# A nanobody against a YolD-like protein, substitution by substitution

The target was a YolD-like family protein from Bacilli, or possibly one domain of it. Its binding site combined a helical face running from K42 to I53, a strand and loop from M78 to Q82, and a patch around F94, D95 and V97, with L37 contributing from another loop.

Target sequence: MVNDRGTIKWTSIMMPEHIKLLNDMWEELERKEKPILDDQQKLEIGYKLQCAIKDDLTVEVKYFNDGDYLTAKEKLHMIDRQNIRLCDGREIPFDDVLDVYID

Starting binder, a 114-residue nanobody (VHH): QVQLVESGGGLVQAGGSLRLSCAASGSIGFIISRGWYRQAPGKQRELVAAISLFDGIEYADSVKGRFTLSRDNAKNTVYLQMNSLKPEDTAVYYCNVKNWDSYWGQGTQVTVSS

The two are predicted to dock like this:
């Protein structure tokens, strides 16, 4: 059982199934909840997105993804009924958008 | 909070026409899209027609050329004009407004007899 330094250190007396259980518990504890935006935040994000499309601007989009907060910085290609589409081909569900910054 | 009031459903013969209306009230804020979905018994809810902020109007292939989505911004109302109705159009039609949340009306029954 050759593992990373942390696993080797504390697994010298543990069974493999116990290691998996502990790792699963740690992952669950680290998961973030999807925040609830208020109406002011939604309006500000909406306005920024309209400006970015109009002026072909680069945006930095903070979004929720399966328990994590991620950031994408790219030119905004379009917004359809469900998604923000970035010029690099990424699609971010609008429901998951947490914040937008414009350079 | 958005509230949606649907009207205009009913029973009509094949080949007939109906006009659905959806009036929105309350604090709506930023809207990405609004439109109509339908659900026939035993089937999943499907898009019928929607207008999106940046992507114009989208129609399901099955209704294109027969149905027309329009809006009256002064009344905050969206209309679905349904012409040349077929028995296959029979379903409960739902108004939808979407931003970060999805808001639905209670649904209006449209029944097309052969």
């Amino acid at each position: 059982m050759v593992n990373d330094r942390g696993t080797i250190k504390w697994t010298s007396i543990m069974m493999p199934e116990h290691i998996k259980l502990l790792n699963d518990m740690w992952e669950e504890l680290e998961r973030k909840e999807k925040p609830i935006l208020d109406d002011q935040q939604k309006l500000e994000i909406g306005y920024k997105l309209q400006c970015a499309i109009k002026d072909d601007l680069t945006v930095e989009v903070k979004y929720f993804n399966d328990g994590d907060y991620l950031t994408a910085k790219e030119k905004l290609h379009m917004i359809d009924r469900q998604n923000i589409r970035l010029c690099d081909g990424r699609e971010i569900p609008f429901d998951d958008v947490l914040d937008v910054y414009i350079d | 909070q958005v509230q949606l009031v649907e009207s205009g459903g009913g029973l009509v013969q094949a080949g007939g026409s109906l006009r659905l209306s959806c009036a929105a009230s309350g604090s709506i804020g930023f809207i990405i899209s609004r439109g109509w979905y339908r659900q026939a018994p035993g089937k999943q809810r499907e898009l019928v027609a929607a207008i999106s902020l940046f992507d114009g109007i989208e129609y399901a292939d099955s209704v294109k050329g027969r149905f027309t989505l329009s809006r009256d911004n002064a009344k905050n109302t969206v209309y679905l004009q349904m012409n040349s109705l077929k028995p296959e159009d029979t379903a409960v039609y739902y108004c939808n407004v979407k931003n970060w949340d999805s808001y639905w009306g209670q649904g209006t029954q449209v029944t097309v007899s052969s």

Residues are numbered sequentially along each chain, not by an antibody scheme. All structures and binding effects here were computed, and none was measured.

In the starting model, the binder's CDR1 and CDR2 lay against the target's helix and the region around its R81, which also met binder framework residues Y37 and L47. CDR3 reached the target's K42, F94 and D95. Each variant was made from the best design so far and compared with it.

## CDR2 and CDR3 at the target's R81 and F94

The first variant was S52->H, at a CDR2 serine that only grazed the target's R81. For binding to the target, this substitution was predicted to be harmful. No reliable bound arrangement emerged, so there were no new contacts to inspect. An imidazole ring may have needed more room than the position offered.

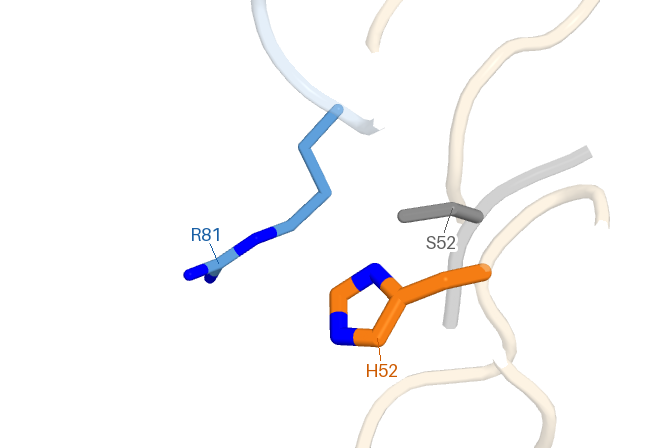
S52->H beside target R81, with the old side chain in gray, the new one in orange and target residues in blue. Throughout, dashed lines are the polar contacts of just the one model drawn; the description keeps to bonds found in a majority of the models.

N99->Y/W100->Y changed neighbors in CDR3. N99 had only brushed target F94 and D95, while W100 rested against target L37, K42, I45, F94 and D95 and hydrogen-bonded to the backbone of F94 and V97. Given this pair, the variant was expected to fall short of the starting design in binding. Its placement on the target was uncertain. Tyrosine probably could not reproduce the broad indole surface and its hydrogen bonding, though either substitution could have been responsible.

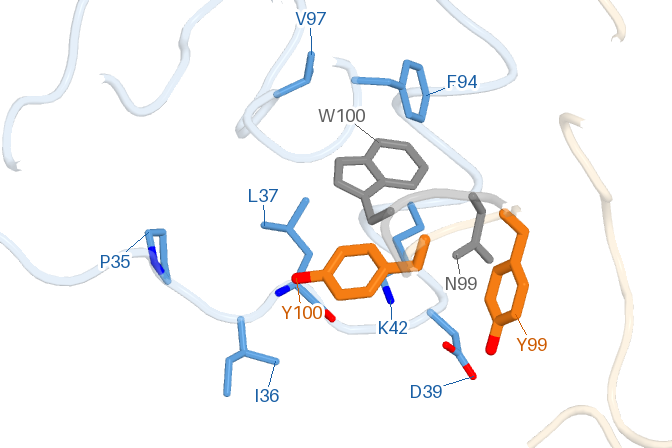
N99->Y/W100->Y laid onto the earlier design's pose, near target L37, K42, F94 and V97.

S33->D/W100->R replaced that same tryptophan along with a CDR1 serine that lay against target R81. With these two, the binder ended up binding worse in the prediction, again without a dependable pose. Aspartate might seem a natural partner for R81, but any effect it had was confounded with putting a positive charge in the tryptophan's partly hydrophobic site, near target K42.

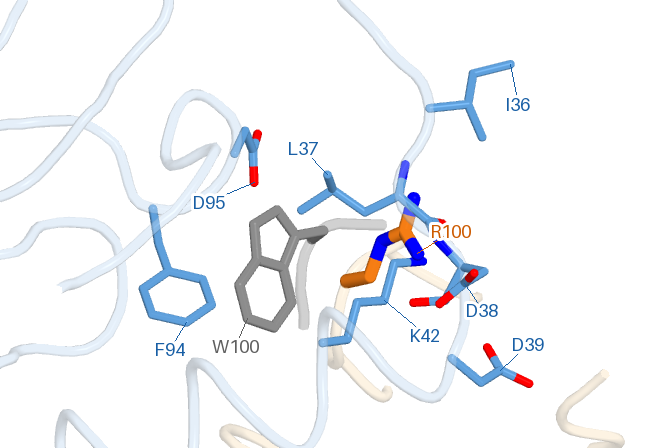
W100->R laid onto the earlier design's pose, near target L37, K42, F94 and D95.

## CDR1 and CDR2 along the helix and strand

Next came I32->L, at a CDR1 residue that touched target R81 and F94. It helped predicted binding and was carried forward. Leucine touched the same residues, so the contacts alone did not explain the gain. Isoleucine branches right beside the backbone and leucine one carbon farther out, which may have let leucine settle more comfortably.

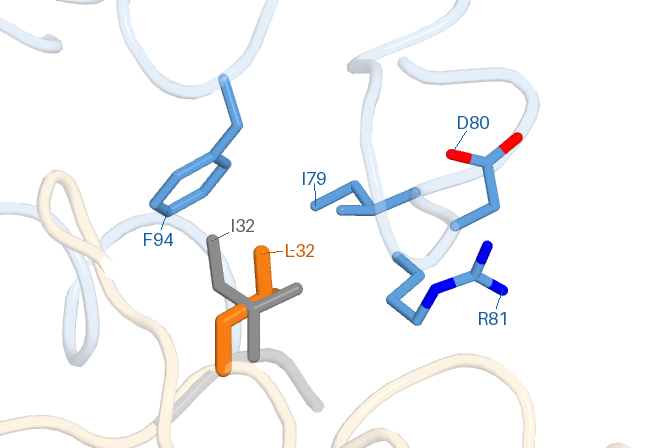
I32->L with target I79, D80, R81 and F94.

G56->R added a long, charged side chain at a CDR2 position with no consistent target contact. Evaluating it suggested essentially unchanged binding, and it was not kept. The arginine reached target M78, and binder L53 picked up target I79, but binder F54 lost target L49 and I79. The gains and losses may have roughly cancelled.

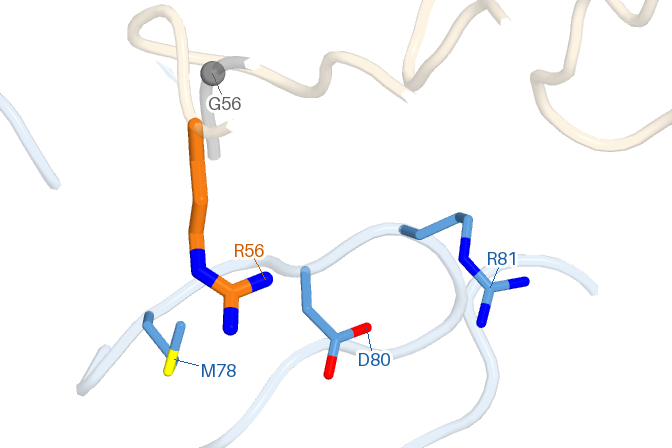
G56->R with target M78, D80 and R81.

S52->L returned to the serine at the fringe of target R81. Computed binding after this substitution was weaker. Leucine did pack against R81, but binder S33 lost its own contact there, and binder F54 came away from target L49 and I79. As suspected for histidine, the extra bulk seemed to be the problem, here displacing neighbors.

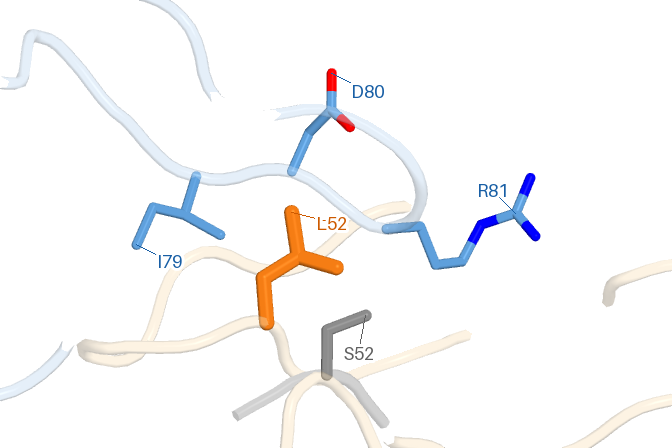
S52->L with target I79, D80 and R81.

L53->V/F54->A shrank adjacent CDR2 side chains. L53 had touched target Q50, and F54 had covered target L49, Q50, I53 and I79. For binding to the target, the pair was predicted to be beneficial, and it joined I32->L in the best design so far.

V53 now touched target Q50 and I79, while A54 retained target I53 and I79. Binder F30 moved off target F94 and onto Y47 and Q50, and binder S33 gained a hydrogen bond to the backbone of target R81. In exchange, binder L32 lost target R81, and binder K98 lost its salt bridge to target D95. Smaller side chains plausibly let the nanobody reseat itself, although neither substitution was tested alone.

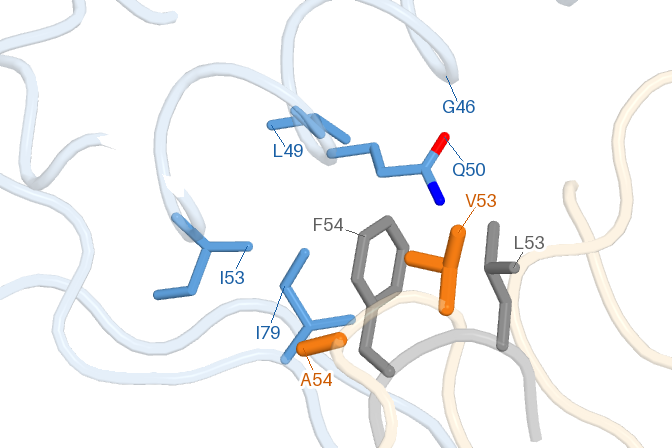
L53->V/F54->A with target G46, L49, Q50, I53 and I79.

## Around the target's D95 and D80

K98->R kept the positive charge at a CDR3 position that now lay against target F94. Given this substitution, the variant was expected to fall far short of the best design so far in binding. Arginine formed a salt bridge with target D95, but binder W100 lost target L37 and its hydrogen bond to the V97 backbone, and binder S52 lost target I79. The ion pair apparently came at the cost of the tryptophan's seating.

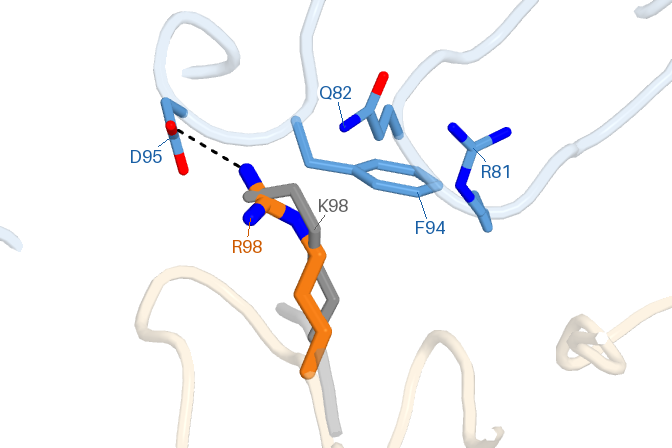
K98->R with target R81, Q82, F94 and D95.

G56->R was then tried on the design carrying V53 and A54, where the glycine still had no lasting target contact. This time the binder ended up binding far better in the prediction, and the substitution was kept. R56 lay against both M78 and D80 of the target. Binder E58 gained a hydrogen bond to the backbone of target R81, while also coming close to the like-charged D80.

Arginine suited this spot chemically: its aliphatic stem could lie along methionine, and its charge may have eased the repulsion between the acids, though no salt bridge with D80 was seen. Only positions 53 and 54 differed from the earlier attempt, so trimming them probably let the loop present the arginine usefully.

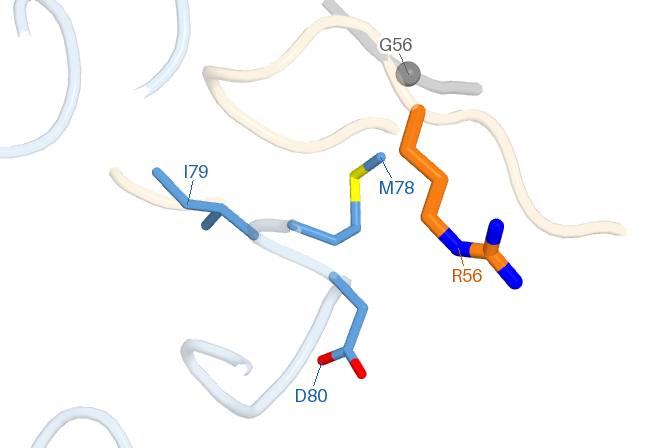
G56->R with target M78, I79 and D80.

S52->L/D101->N altered both CDR2 and CDR3. By now S52 hydrogen-bonded to the backbone of target I79 and touched I79 and D80, while D101 formed a salt bridge with target K42. Together, the substitutions badly hurt predicted binding. L52 touched target D80 and R81 without the hydrogen bond, N101 had no stable partner, and binder S33 lost its hold on R81. Leucine had already been unfavorable on its own, so the cost of neutralizing D101 remained unclear.

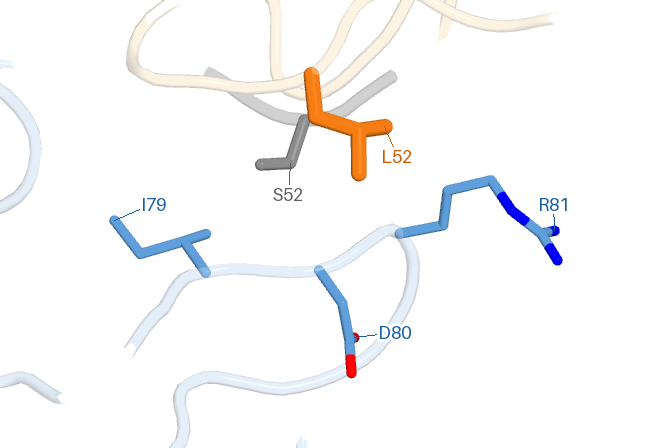
S52->L with target I79, D80 and R81.

N99->R changed only the CDR3 asparagine at the edge of target F94 and D95. The calculation suggested much poorer binding, and it yielded no trustworthy pose. Such slight original contacts did not explain the drop. Since the earlier variant with tyrosine here also fared worse, asparagine may have helped to shape the loop.

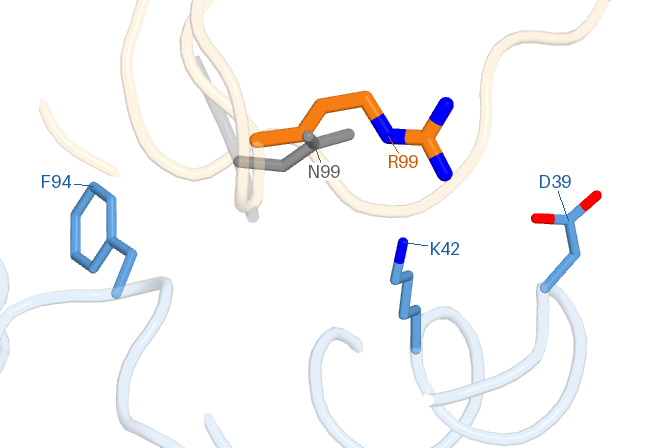
N99->R laid onto the earlier design's pose, near target D39, K42 and F94.

## The CDR1 and CDR2 face, from the target's L43 to R81

F30->L replaced a CDR1 ring that lay across target L43, G46, Y47 and Q50. Predicted binding after the substitution was far weaker, and the complex could not be placed with confidence. A glycine such as G46 leaves a shallow opening on a helix, which a flat ring probably covered better than a branched aliphatic side chain could.

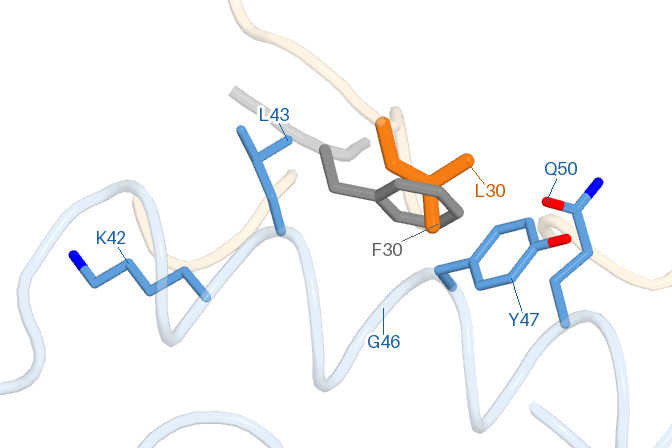
F30->L with target L43, G46, Y47 and Q50.

F30->R put a charged side chain in place of the same helix-facing ring. For binding to the target, this was predicted to be very harmful, and the pose was likewise unresolved. Arginine has a flat tip, but it is flexible and costly to remove from water. Both results pointed to a preference for an aromatic ring.

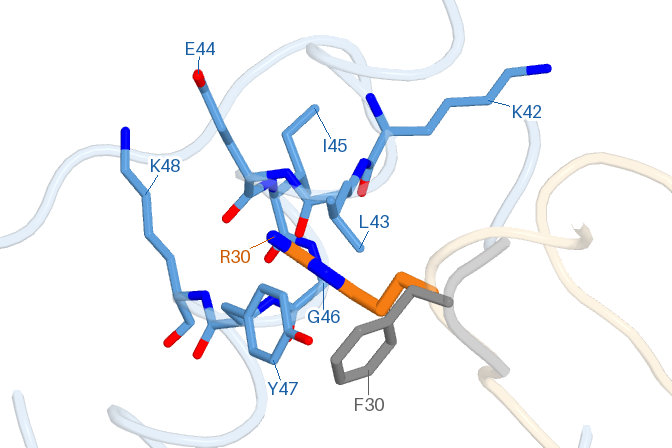
F30->R laid onto the earlier design's pose, near target K42, L43, G46 and Y47.

L32->I restored the original residue where leucine now touched only target F94. Given this reversal, the variant was expected to bind far less well than the best design so far. Isoleucine still touched F94, but binder K98 left that ring for a salt bridge with target D95, and binder W100 lost its hydrogen bond to the F94 backbone. The branching pattern seemed to influence how CDR3 sat, and leucine was favored in both backgrounds.

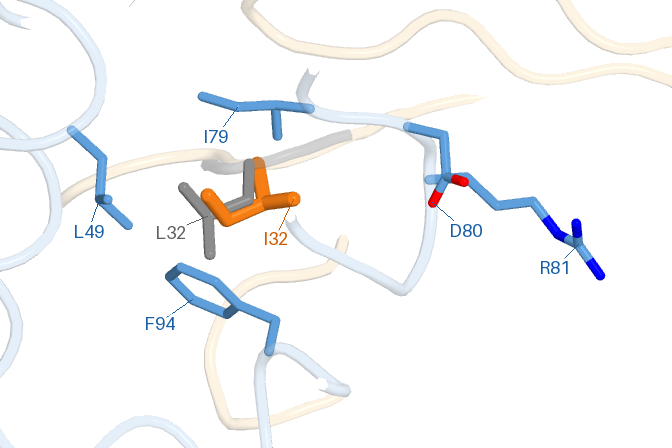
L32->I with target L49, I79, R81 and F94.

S33->F enlarged the serine that lay against target R81 and hydrogen-bonded to its backbone. As for this variant, it ended up with much worse computed binding. The ring spread over target I79, D80 and R81, but the serine's hydrogen bond disappeared. Binder S52 also lost its hydrogen bond and packing with target I79, and binder A50 lost R81. The ring probably crowded a space better filled by small residues.

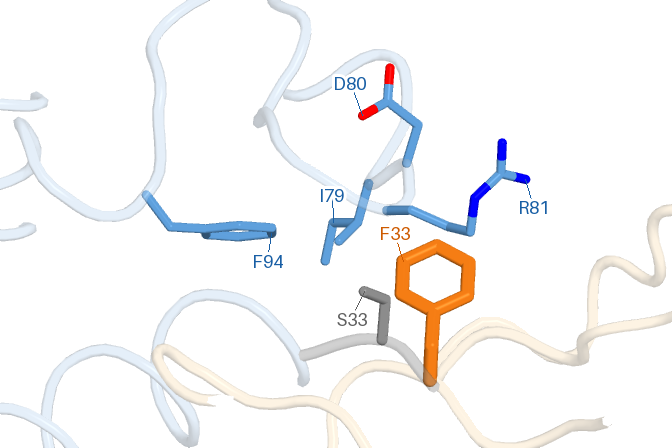
S33->F with target I79, D80, R81 and F94.

S52->V was a modest enlargement of the serine that touched target I79 and D80 and bonded to the I79 backbone. It hurt predicted binding severely. Valine kept the packing but had no hydroxyl. Although binder R56 picked up a hydrogen bond to the I79 backbone, binder S33 lost its bond to target R81 and binder A54 lost I79. Every replacement tried here was larger than serine, which suggested a tight space.

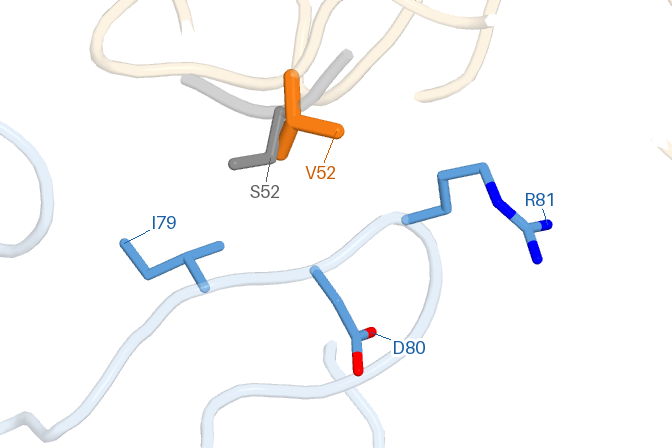
S52->V with target I79, D80 and R81.

## The assembled interface

The best design overall carried I32->L/L53->V/F54->A/G56->R. It was predicted to bind far better than the starting nanobody, with a confidently modelled interface.

Final sequence: QVQLVESGGGLVQAGGSLRLSCAASGSIGFILSRGWYRQAPGKQRELVAAISVADRIEYADSVKGRFTLSRDNAKNTVYLQMNSLKPEDTAVYYCNVKNWDSYWGQGTQVTVSS

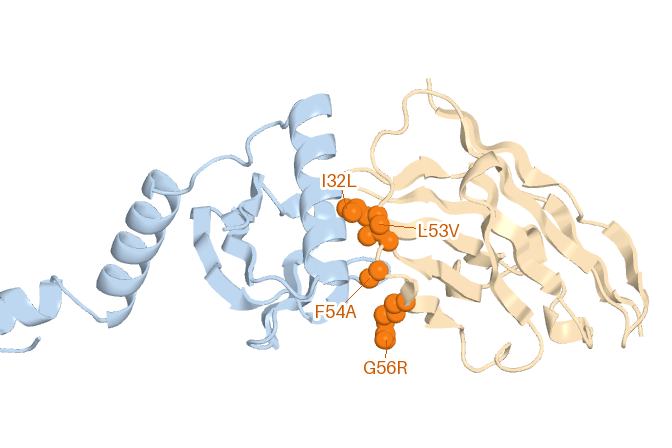
The final complex, with the target in pale blue, the binder in pale orange and side chains that differ from the start as orange spheres.

On the target's helix, the predictions favored an aromatic ring at binder position 30, over G46 and Y47. Along the target's M78 to R81 stretch, they favored serines at binder positions 33 and 52, small enough to approach the backbone and hydrogen-bond to it. Compact hydrophobic residues at 53 and 54 were preferred as a pair, and only in their company did arginine at 56 pay off against target M78 and D80. Binder Y37, L47, A50 and E58 surrounded target R81, but their importance went untested.

Around target F94, the predictions favored leucine at binder position 32, lysine at 98 and asparagine at 99. Binder W100, with its broad packing and backbone hydrogen bonds, and D101, paired with target K42, looked worth retaining, although neither was changed alone. The predictions argued against adding bulk at 33 or 52, removing the ring at 30, or gaining a salt bridge to target D95 at the expense of the tryptophan's fit.